# Editing a nanobody against a Bacillaceae protein

The target is a putative peptidoglycan binding domain-containing protein from Bacillaceae.

Target sequence: MKEGGGYGGYNDRYIDLRVDDHPRPIEELIRLYQLRQLYFEKPRPEKVAAIEGTVKEEVAAHLVRLGYLSKERSADREALHEALTVYIHTENFEERQVEKGKIDLDVLQYMKQQPSPNEVG

Starting nanobody, numbered sequentially rather than by an antibody scheme: QVQLQESGGGTVQPGGSLKLSCSAAPEDMRLLMIIGWFRQAPGQEREFVAGIIWNRGKTYYADSVKGRFTISRDNAMNAVYLQMNSVKAEDTAVYYCAAAKVVDDLSKAEYYDYWGQGTQVTVSS

The two are predicted to dock like this:
């Protein structure tokens, strides 16, 4: 058995304490799990929706809020597609990219949860 | 008003390397969503070279520089760098740092609100 100033003492690996320092550690673990799924899993077909109606309004509103799209261009379908593509690539969600005019609803759910870029703290 | 400060331009031989930098005050950097580099050769329009989403660190490149140029950020220095490697004669241009609070279209100059003064890069034998 290895004893020392670290955790565990017998060849234990580094323990990641970043979640323990988070103000809401359970919520952060859920977010990290959700991110792992977004990074590495393909869209489920039943979770893919057309960007129309309420879905379009939500996608546009959150892309504007997150800084990927200006409000002035938010009704333009092509601008919306370009902004969503940049968002997906910026967040490393390439496995979740679907055909033009559609979105993976798990991506949309994650968008809704993200704080605005200027709201740190 | 965001003030962008550029440096690092100069003359370099073909195949050589050069590093450009762009910085702003810390309080201004927190407002910026994207910082990038454009270049303009005589008689040409400004063309996108590279951009970085400041808070996320994700980088984007024009096809003409992919694999040769690297954009990076330094959060501590509130700076963005363009490392230019394997430079070619066609890389000769005035390089401008540019930034915006909203991405919109990262490859189009009209969507960048703040611009540096420009720094000349000359690739000559």
């Amino acid at each position: 058995m290895k004893e020392g100033g670290g955790y565990g003492g017998y060849n234990d690996r580094y323990i990641d304490l970043r979640v323990d320092d988070h103000p809401r550690p359970i919520e952060e673990l859920i977010r990290l799990y959700q991110l792992r799924q977004l990074y590495f899993e393909k869209p489920r077909p039943e979770k893919v929706a057309a960007i129309e109606g309420t879905v379009k309004e939500e996608v546009a509103a959150h892309l504007v809020r997150l800084g990927y799209l200006s409000k002035e261009r938010s009704a333009d379908r092509e601008a919306l597609h370009e902004a969503l593509t940049v968002y997906i690539h910026t967040e490393n969600f390439e496995e979740r990219q679907v055909e033009k005019g559609k979105i993976d609803l798990d991506v949309l759910q994650y968008m809704k949860q993200q704080p605005s870029p200027n709201e740190v703290g | 008003q965001v003030q962008l400060q550029e440096s690092g331009g100069g003359t370099v031989q073909p195949g050589g390397s050069l590093k450009l930098s762009c910085s702003a005050a810390p309080e201004d950097m927190r407002l910026l969503m994207i910082i990038g580099w454009f270049r303009q050769a005589p008689g040409q329009e400004r063309e996108f070279v590279a951009g970085i989403i400041w808070n996320r660190g994700k980088t984007y490149y024009a096809d003409s520089v992919k694999g040769r140029f690297t954009i990076s950020r330094d959060n501590a220095m509130n700076a963005v760098y363009l490392q230019m490697n394997s430079v070619k004669a066609e890389d000769t241009a005035v390089y401008y740092c540019a930034a915006a609070k909203v991405v919109d279209d990262l490859s189009k100059a009209e969507y960048y609100d703040y611009w540096g003064q420009g720094t000349q890069v000359t690739v000559s034998s």

Every structure and every effect on binding described here comes from computation, with no experiment behind it.

## Trial 1: M33G, V102G and K108R

We begin with M33->G + V102->G + K108->R, which the calculation strongly disfavors. In the starting nanobody, M33 in CDR1 rests against target G67 and Y68, V102 in CDR3 lies against target L69 and S70, and K108 has no lasting contact. The variant cannot be placed reliably. Glycine strips away side chains and loosens the backbone, which plausibly costs the nanobody its fit to this target loop. The start remains our working design.

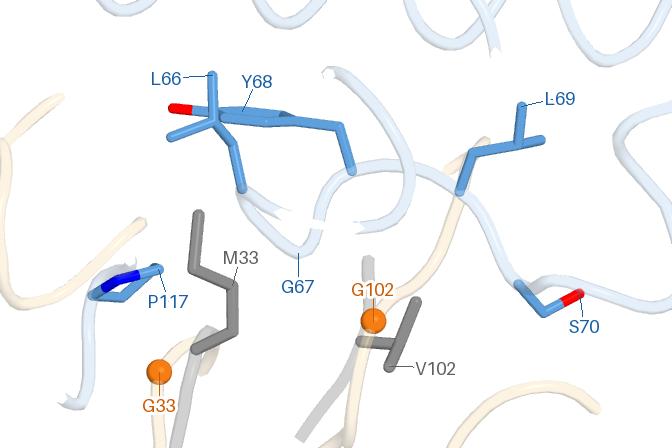
V102->G and M33->G are laid onto the earlier pose beside target G67 to S70, with old side chains gray, new ones orange and target residues blue. The close-ups each come from a single predicted structure, whose polar contacts are dashed; the description keeps to bonds found in a majority of the models.

## Trial 2: N55Y and D104N

With N55->Y + D104->N, the modelled interaction gets weaker. The new CDR2 tyrosine leans on target P117, which asparagine only grazed. But binder D104 had hydrogen bonds to target Y68 and S70 and a salt bridge to R73, and N104 trades them for a hydrogen bond to target E82. The nanobody shifts, and its I53 and R56 come away from target T90. These losses seem to outweigh the gains.

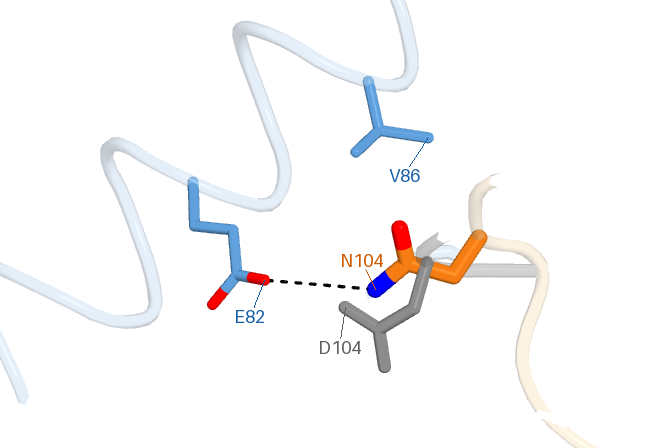
D104->N appears near target E82 and V86, with the old binder laid onto the new pose.

## Trial 3: M33V and L106I

M33->V + L106->I makes the modelled interaction much weaker. Binder L106, in CDR3, normally meets V86 on a target helix, while M33 covers target G67 and Y68. No dependable pose emerges. Both replacements stay hydrophobic but branch close to the backbone, so reach or shape may be the problem.

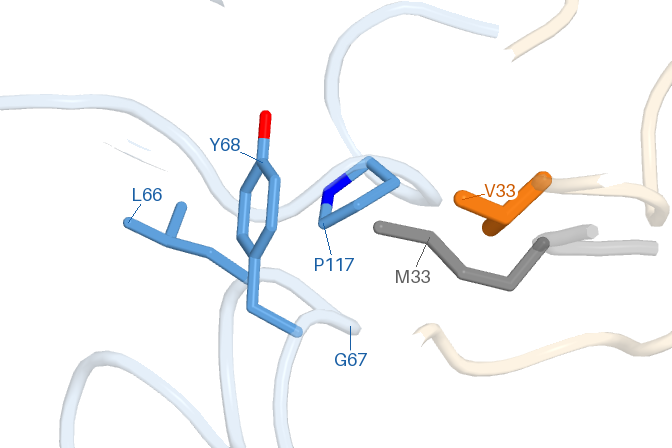
M33->V is shown with target L66, G67, Y68 and P117.

## Trial 4: L31S and M33I

Next comes L31->S + M33->I, and it is heavily disfavored by the calculation. Binder L31 only brushes target N118, so the larger contact at stake is that of M33 with target G67 and Y68. Isoleucine may be a poor substitute for a long, flexible methionine, though we have no trustworthy structure to check.

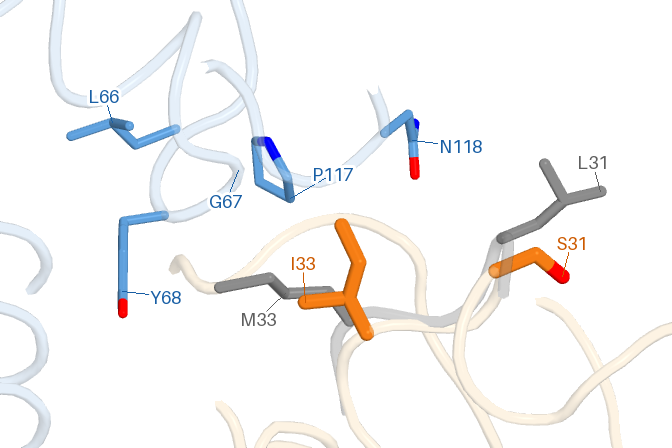
M33->I and L31->S are overlaid on the earlier pose near target G67, Y68, P117 and N118.

## Trial 5: M33L, K101Q and V102S

For M33->L + K101->Q + V102->S, the modelled interaction is far weaker. Binder K101 hardly reaches target G67, whereas M33 and V102 supply nonpolar contact along target G67 to S70. Reshaping one and making the other polar could spoil that fit, but the variant's placement is too uncertain to tell.

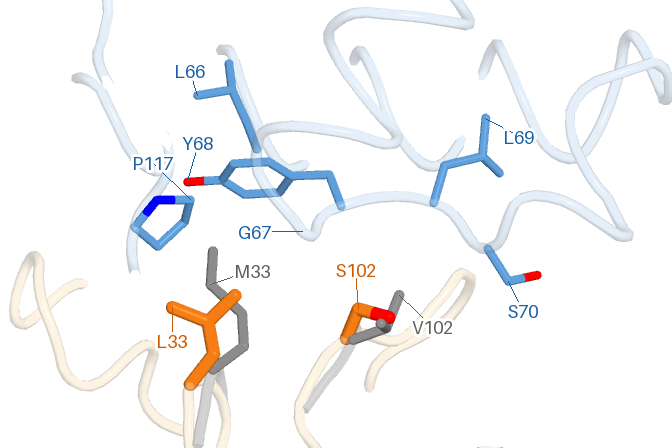
M33->L and V102->S are set on the earlier pose alongside target L66 to S70 and P117.

## Trial 6: N55Y, D104N and L106Y

The calculation favors N55->Y + D104->N + L106->Y, and this becomes the working design. Binder Y55 lies against target P117 and hydrogen-bonds to Y68 and E91, a job suited to a ring with a polar tip. Binder N104 keeps the hydrogen bonds to target Y68 and S70, and replaces the R73 salt bridge with a hydrogen bond. Elsewhere, binder M33 reaches target P117, and binder Y111 gains a hydrogen bond to target R73.

Only L106->Y separates this from trial 2, so in this background it makes the difference. Yet Y106 contacts target V86, just as leucine did. Perhaps the larger ring steadies a pose in which the other edits are useful.

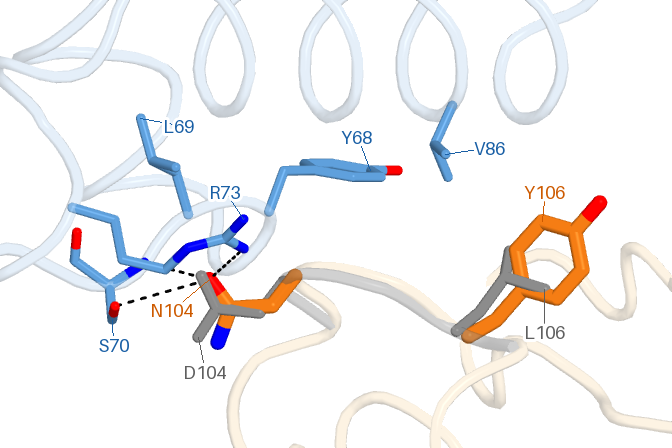
D104->N and L106->Y are shown with target Y68, L69, S70, R73 and V86.

## Trial 7: N104T and Y111Q

After N104->T + Y111->Q, the modelled interaction weakens sharply. Both original CDR3 residues hydrogen-bond to target R73, and N104 also holds target Y68 and S70. The replacements are polar too, but yield no credible pose, suggesting that geometry matters here as well as polarity.

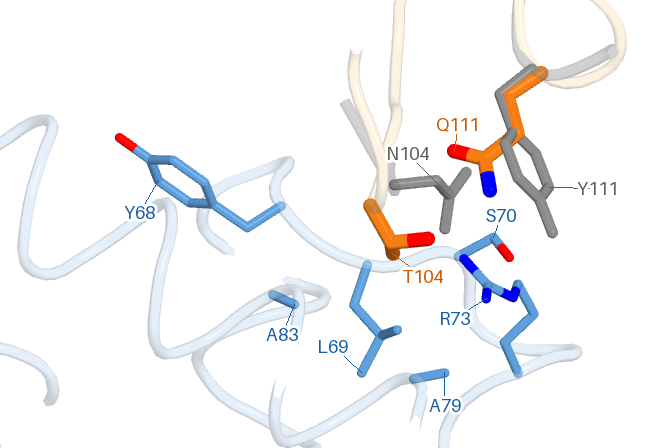
N104->T and Y111->Q are placed on the earlier pose near target Y68, S70 and R73.

## Trial 8: M33T and I53S

M33->T + I53->S is strongly disfavored by the calculation. Binder M33 now spans target G67, Y68 and P117, and I53 in CDR2 sits against target T90. Smaller, polar side chains probably leave those surfaces poorly covered, although the new contacts cannot be read with confidence.

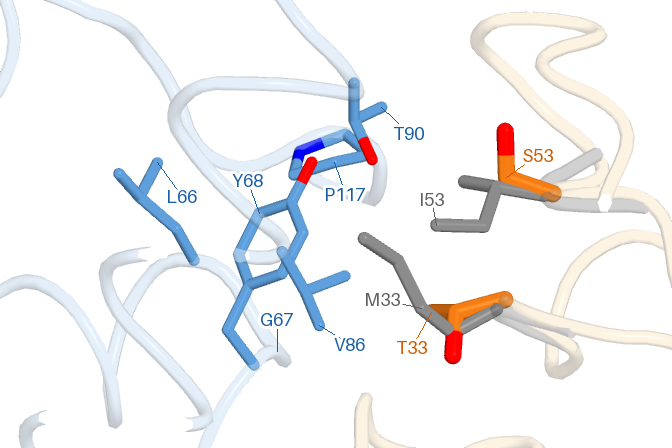
M33->T and I53->S are superimposed on the earlier pose beside target G67, Y68, T90 and P117.

## Trial 9: R30Q and L32F

With R30->Q + L32->F, the modelled interaction gets stronger, and both CDR1 edits join the working design. Binder residue 30 skims target N118 before and after, and residue 32 has no persistent contact in either form. The contacts do not explain the gain.

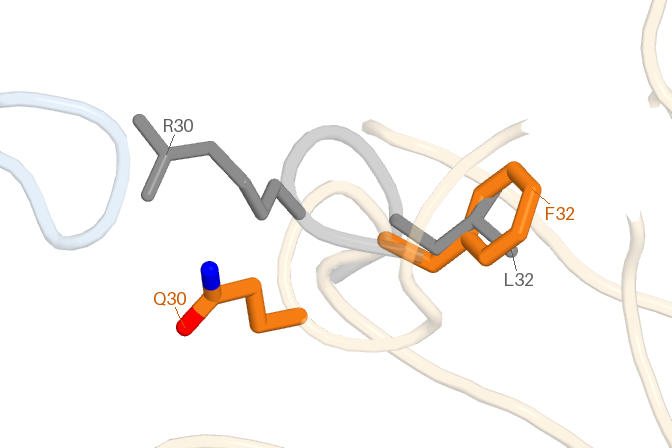
R30->Q and L32->F are shown with no target residue near enough to draw.

## Trial 10: Y55H and N104D

Now take Y55->H + N104->D, which the calculation disfavors by a wide margin. No reliable pose is found. Histidine may be too short to link target Y68 and E91 as binder Y55 does. Aspartate at binder position 104 fitted the target loop in the starting design, which casts suspicion on the histidine, but the edits are not separated.

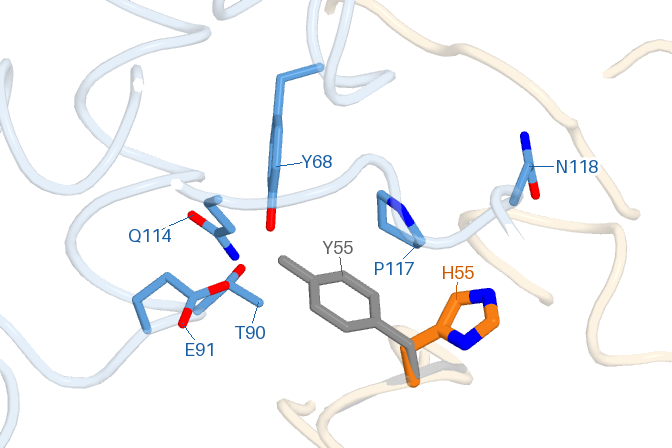
Y55->H is laid onto the earlier pose among target Y68, E91, Q114 and P117.

## Trial 11: Y55L and K58M

The modelled interaction becomes much weaker with Y55->L + K58->M. Binder L55 scarcely meets target E91 and cannot make the tyrosine's hydrogen bonds. Binder M58 still lies against target H89 and T90, but lacks the lysine's hydrogen bond to the H89 backbone and its salt bridge to target E94. Nearby, binder Y60 loses hydrogen bonds to target V86 and T90. Hydrophobic contact alone appears insufficient for CDR2.

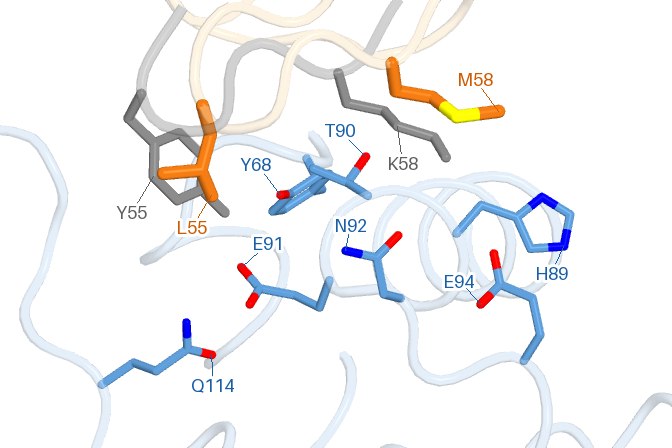
K58->M and Y55->L appear with target Y68, H89, T90, E91 and E94.

## Trial 12: D28S and L31S

D28->S + L31->S leaves the modelled interaction essentially unchanged, and neither edit is kept. Binder position 28 makes no regular contact either way, and S31 gives up only a glancing touch on target N118. That fits a place at the edge of the interface.

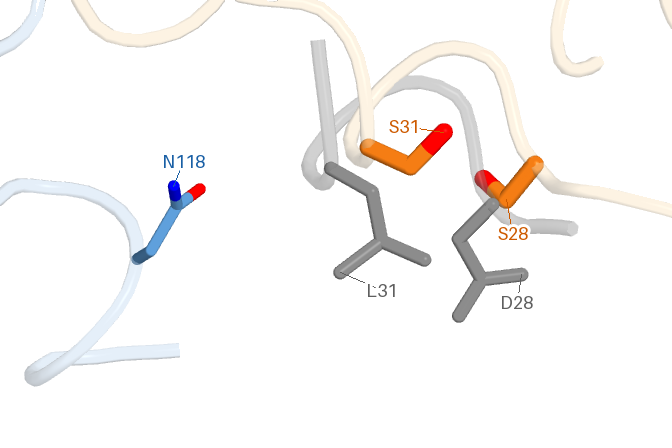
L31->S and D28->S are shown with target N118.

## Trial 13: Y60R and V102I

The calculation strongly disfavors Y60->R + V102->I. Binder Y60 hydrogen-bonds to the backbone of target V86 and T90 and to the T90 side chain, whereas arginine finds no stable partner. Binder I102 touches target Y68 and S70 instead of L69 and S70. The pose moves, and binder Y55 loses its bond to target E91. Losing the tyrosine's anchorage is a likely cause, though the bulkier isoleucine may contribute.

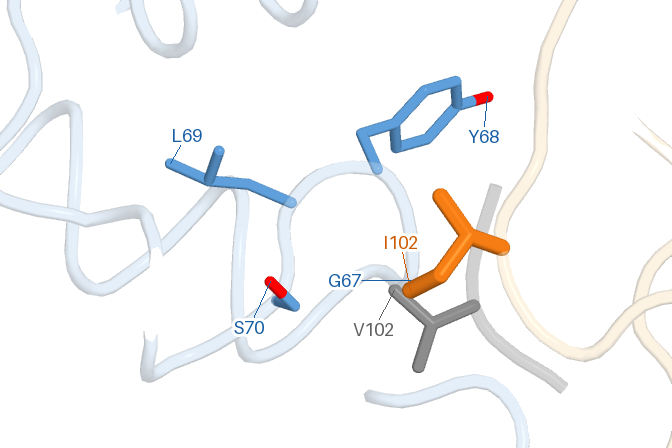
V102->I is shown beside target G67, Y68, L69 and S70.

## Trial 14: Q30S, Y55R and Y106P

Q30->S + Y55->R + Y106->P weakens the modelled interaction. Binder R55 might be expected to pair with target E91, but it merely grazes P117 and V120, and the tyrosine's hydrogen bonds are gone. Binder P106 still meets target V86, while S30 loses a faint contact with target N118. Binder M33 and V102 also let go of target P117 and S70, respectively. Both the missing bonds and proline's constraint on CDR3 could matter.

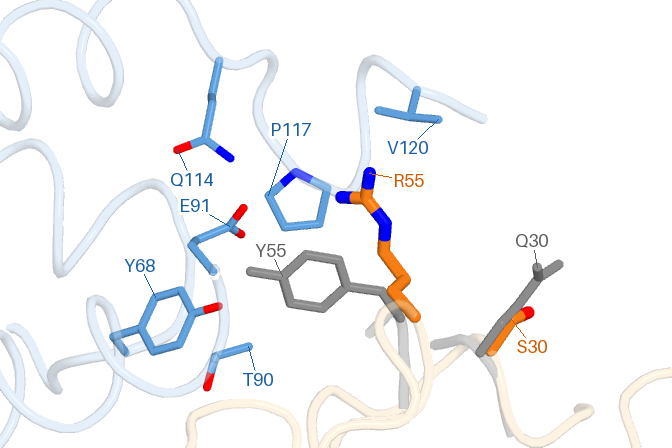
Y55->R and Q30->S appear with target Y68, E91, P117 and V120.

## Trial 15: Y60H, N104S and Y111L

With Y60->H + N104->S + Y111->L, the modelled interaction gets far weaker. Binder H60 no longer engages the target helix. Binder S104 bonds to target R73 and touches A83, but abandons Y68 and S70. Binder L111 stays against target R73 without a hydrogen bond, and binder Y55 loses its bond to target Y68 and its contact with P117. The cost probably reflects damage spread across both CDR2 and CDR3.

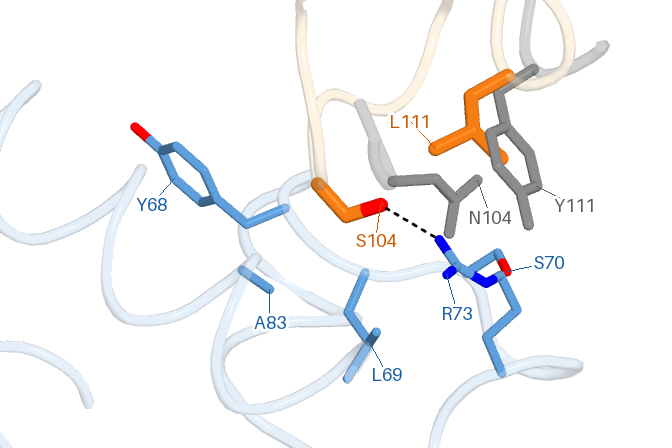
N104->S and Y111->L are shown with target Y68, S70, R73 and A83.

## Trial 16: L31S and T59G

L31->S + T59->G is favored by the calculation, and both edits are kept. Binder S31 just brushes target N118, as leucine did, and position 59 has no sustained contact before or after. Binder Y55, however, now also presses against target Y68. Glycine might let CDR2 settle differently, especially as trial 12 included L31->S without a gain, but neither edit is tested alone.

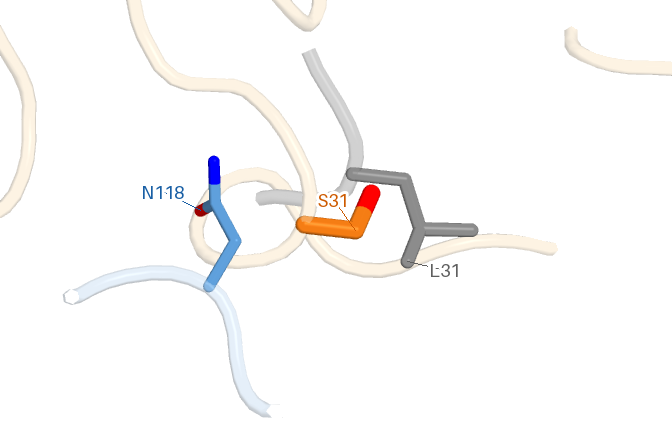
L31->S is shown next to target N118.

## The resulting design and what the target wants

The best design carries R30->Q + L31->S + L32->F + N55->Y + T59->G + D104->N + L106->Y. Its modelled interaction is much stronger than the start's, and its interface is predicted with confidence.

Final sequence: QVQLQESGGGTVQPGGSLKLSCSAAPEDMQSFMIIGWFRQAPGQEREFVAGIIWYRGKGYYADSVKGRFTISRDNAMNAVYLQMNSVKAEDTAVYYCAAAKVVNDYSKAEYYDYWGQGTQVTVSS

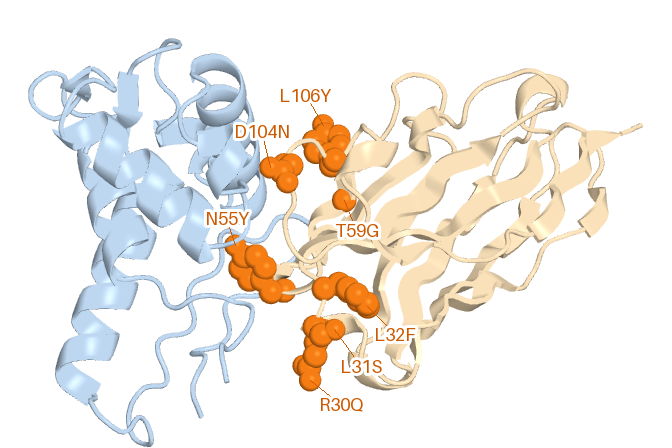
The whole final complex shows the target in pale blue and the binder in pale orange, with side chains that differ from the start as orange spheres.

Along the target loop from G67 to S70, the predictions favor a binder with methionine at 33, valine at 102, and backbone hydrogen bonds from V103 and N104. Next to these, they favor tyrosine at binder position 111 against target R73, and at 106 against target V86. Binder Y55 and N104 are favored as a pair once Y106 accompanies them.

Around target V86 to E91, the predictions favor a CDR2 that combines packing with polar bonds. Binder Y55 links target Y68, E91 and P117, while binder Y60 and K58 hydrogen-bond to the helix backbone. Binder I53 covers target T90, and binder R56 offers a positive charge to target E91.

The calculation disfavors every variant that replaces binder M33, V102, Y60 or Y111, or removes Y55 once it is established, even when the swap looks conservative. Those edits always come with others, so individual blame is uncertain. The predictions favor leaving that core intact and exploring its margins, at binder positions 30 to 32 and 59.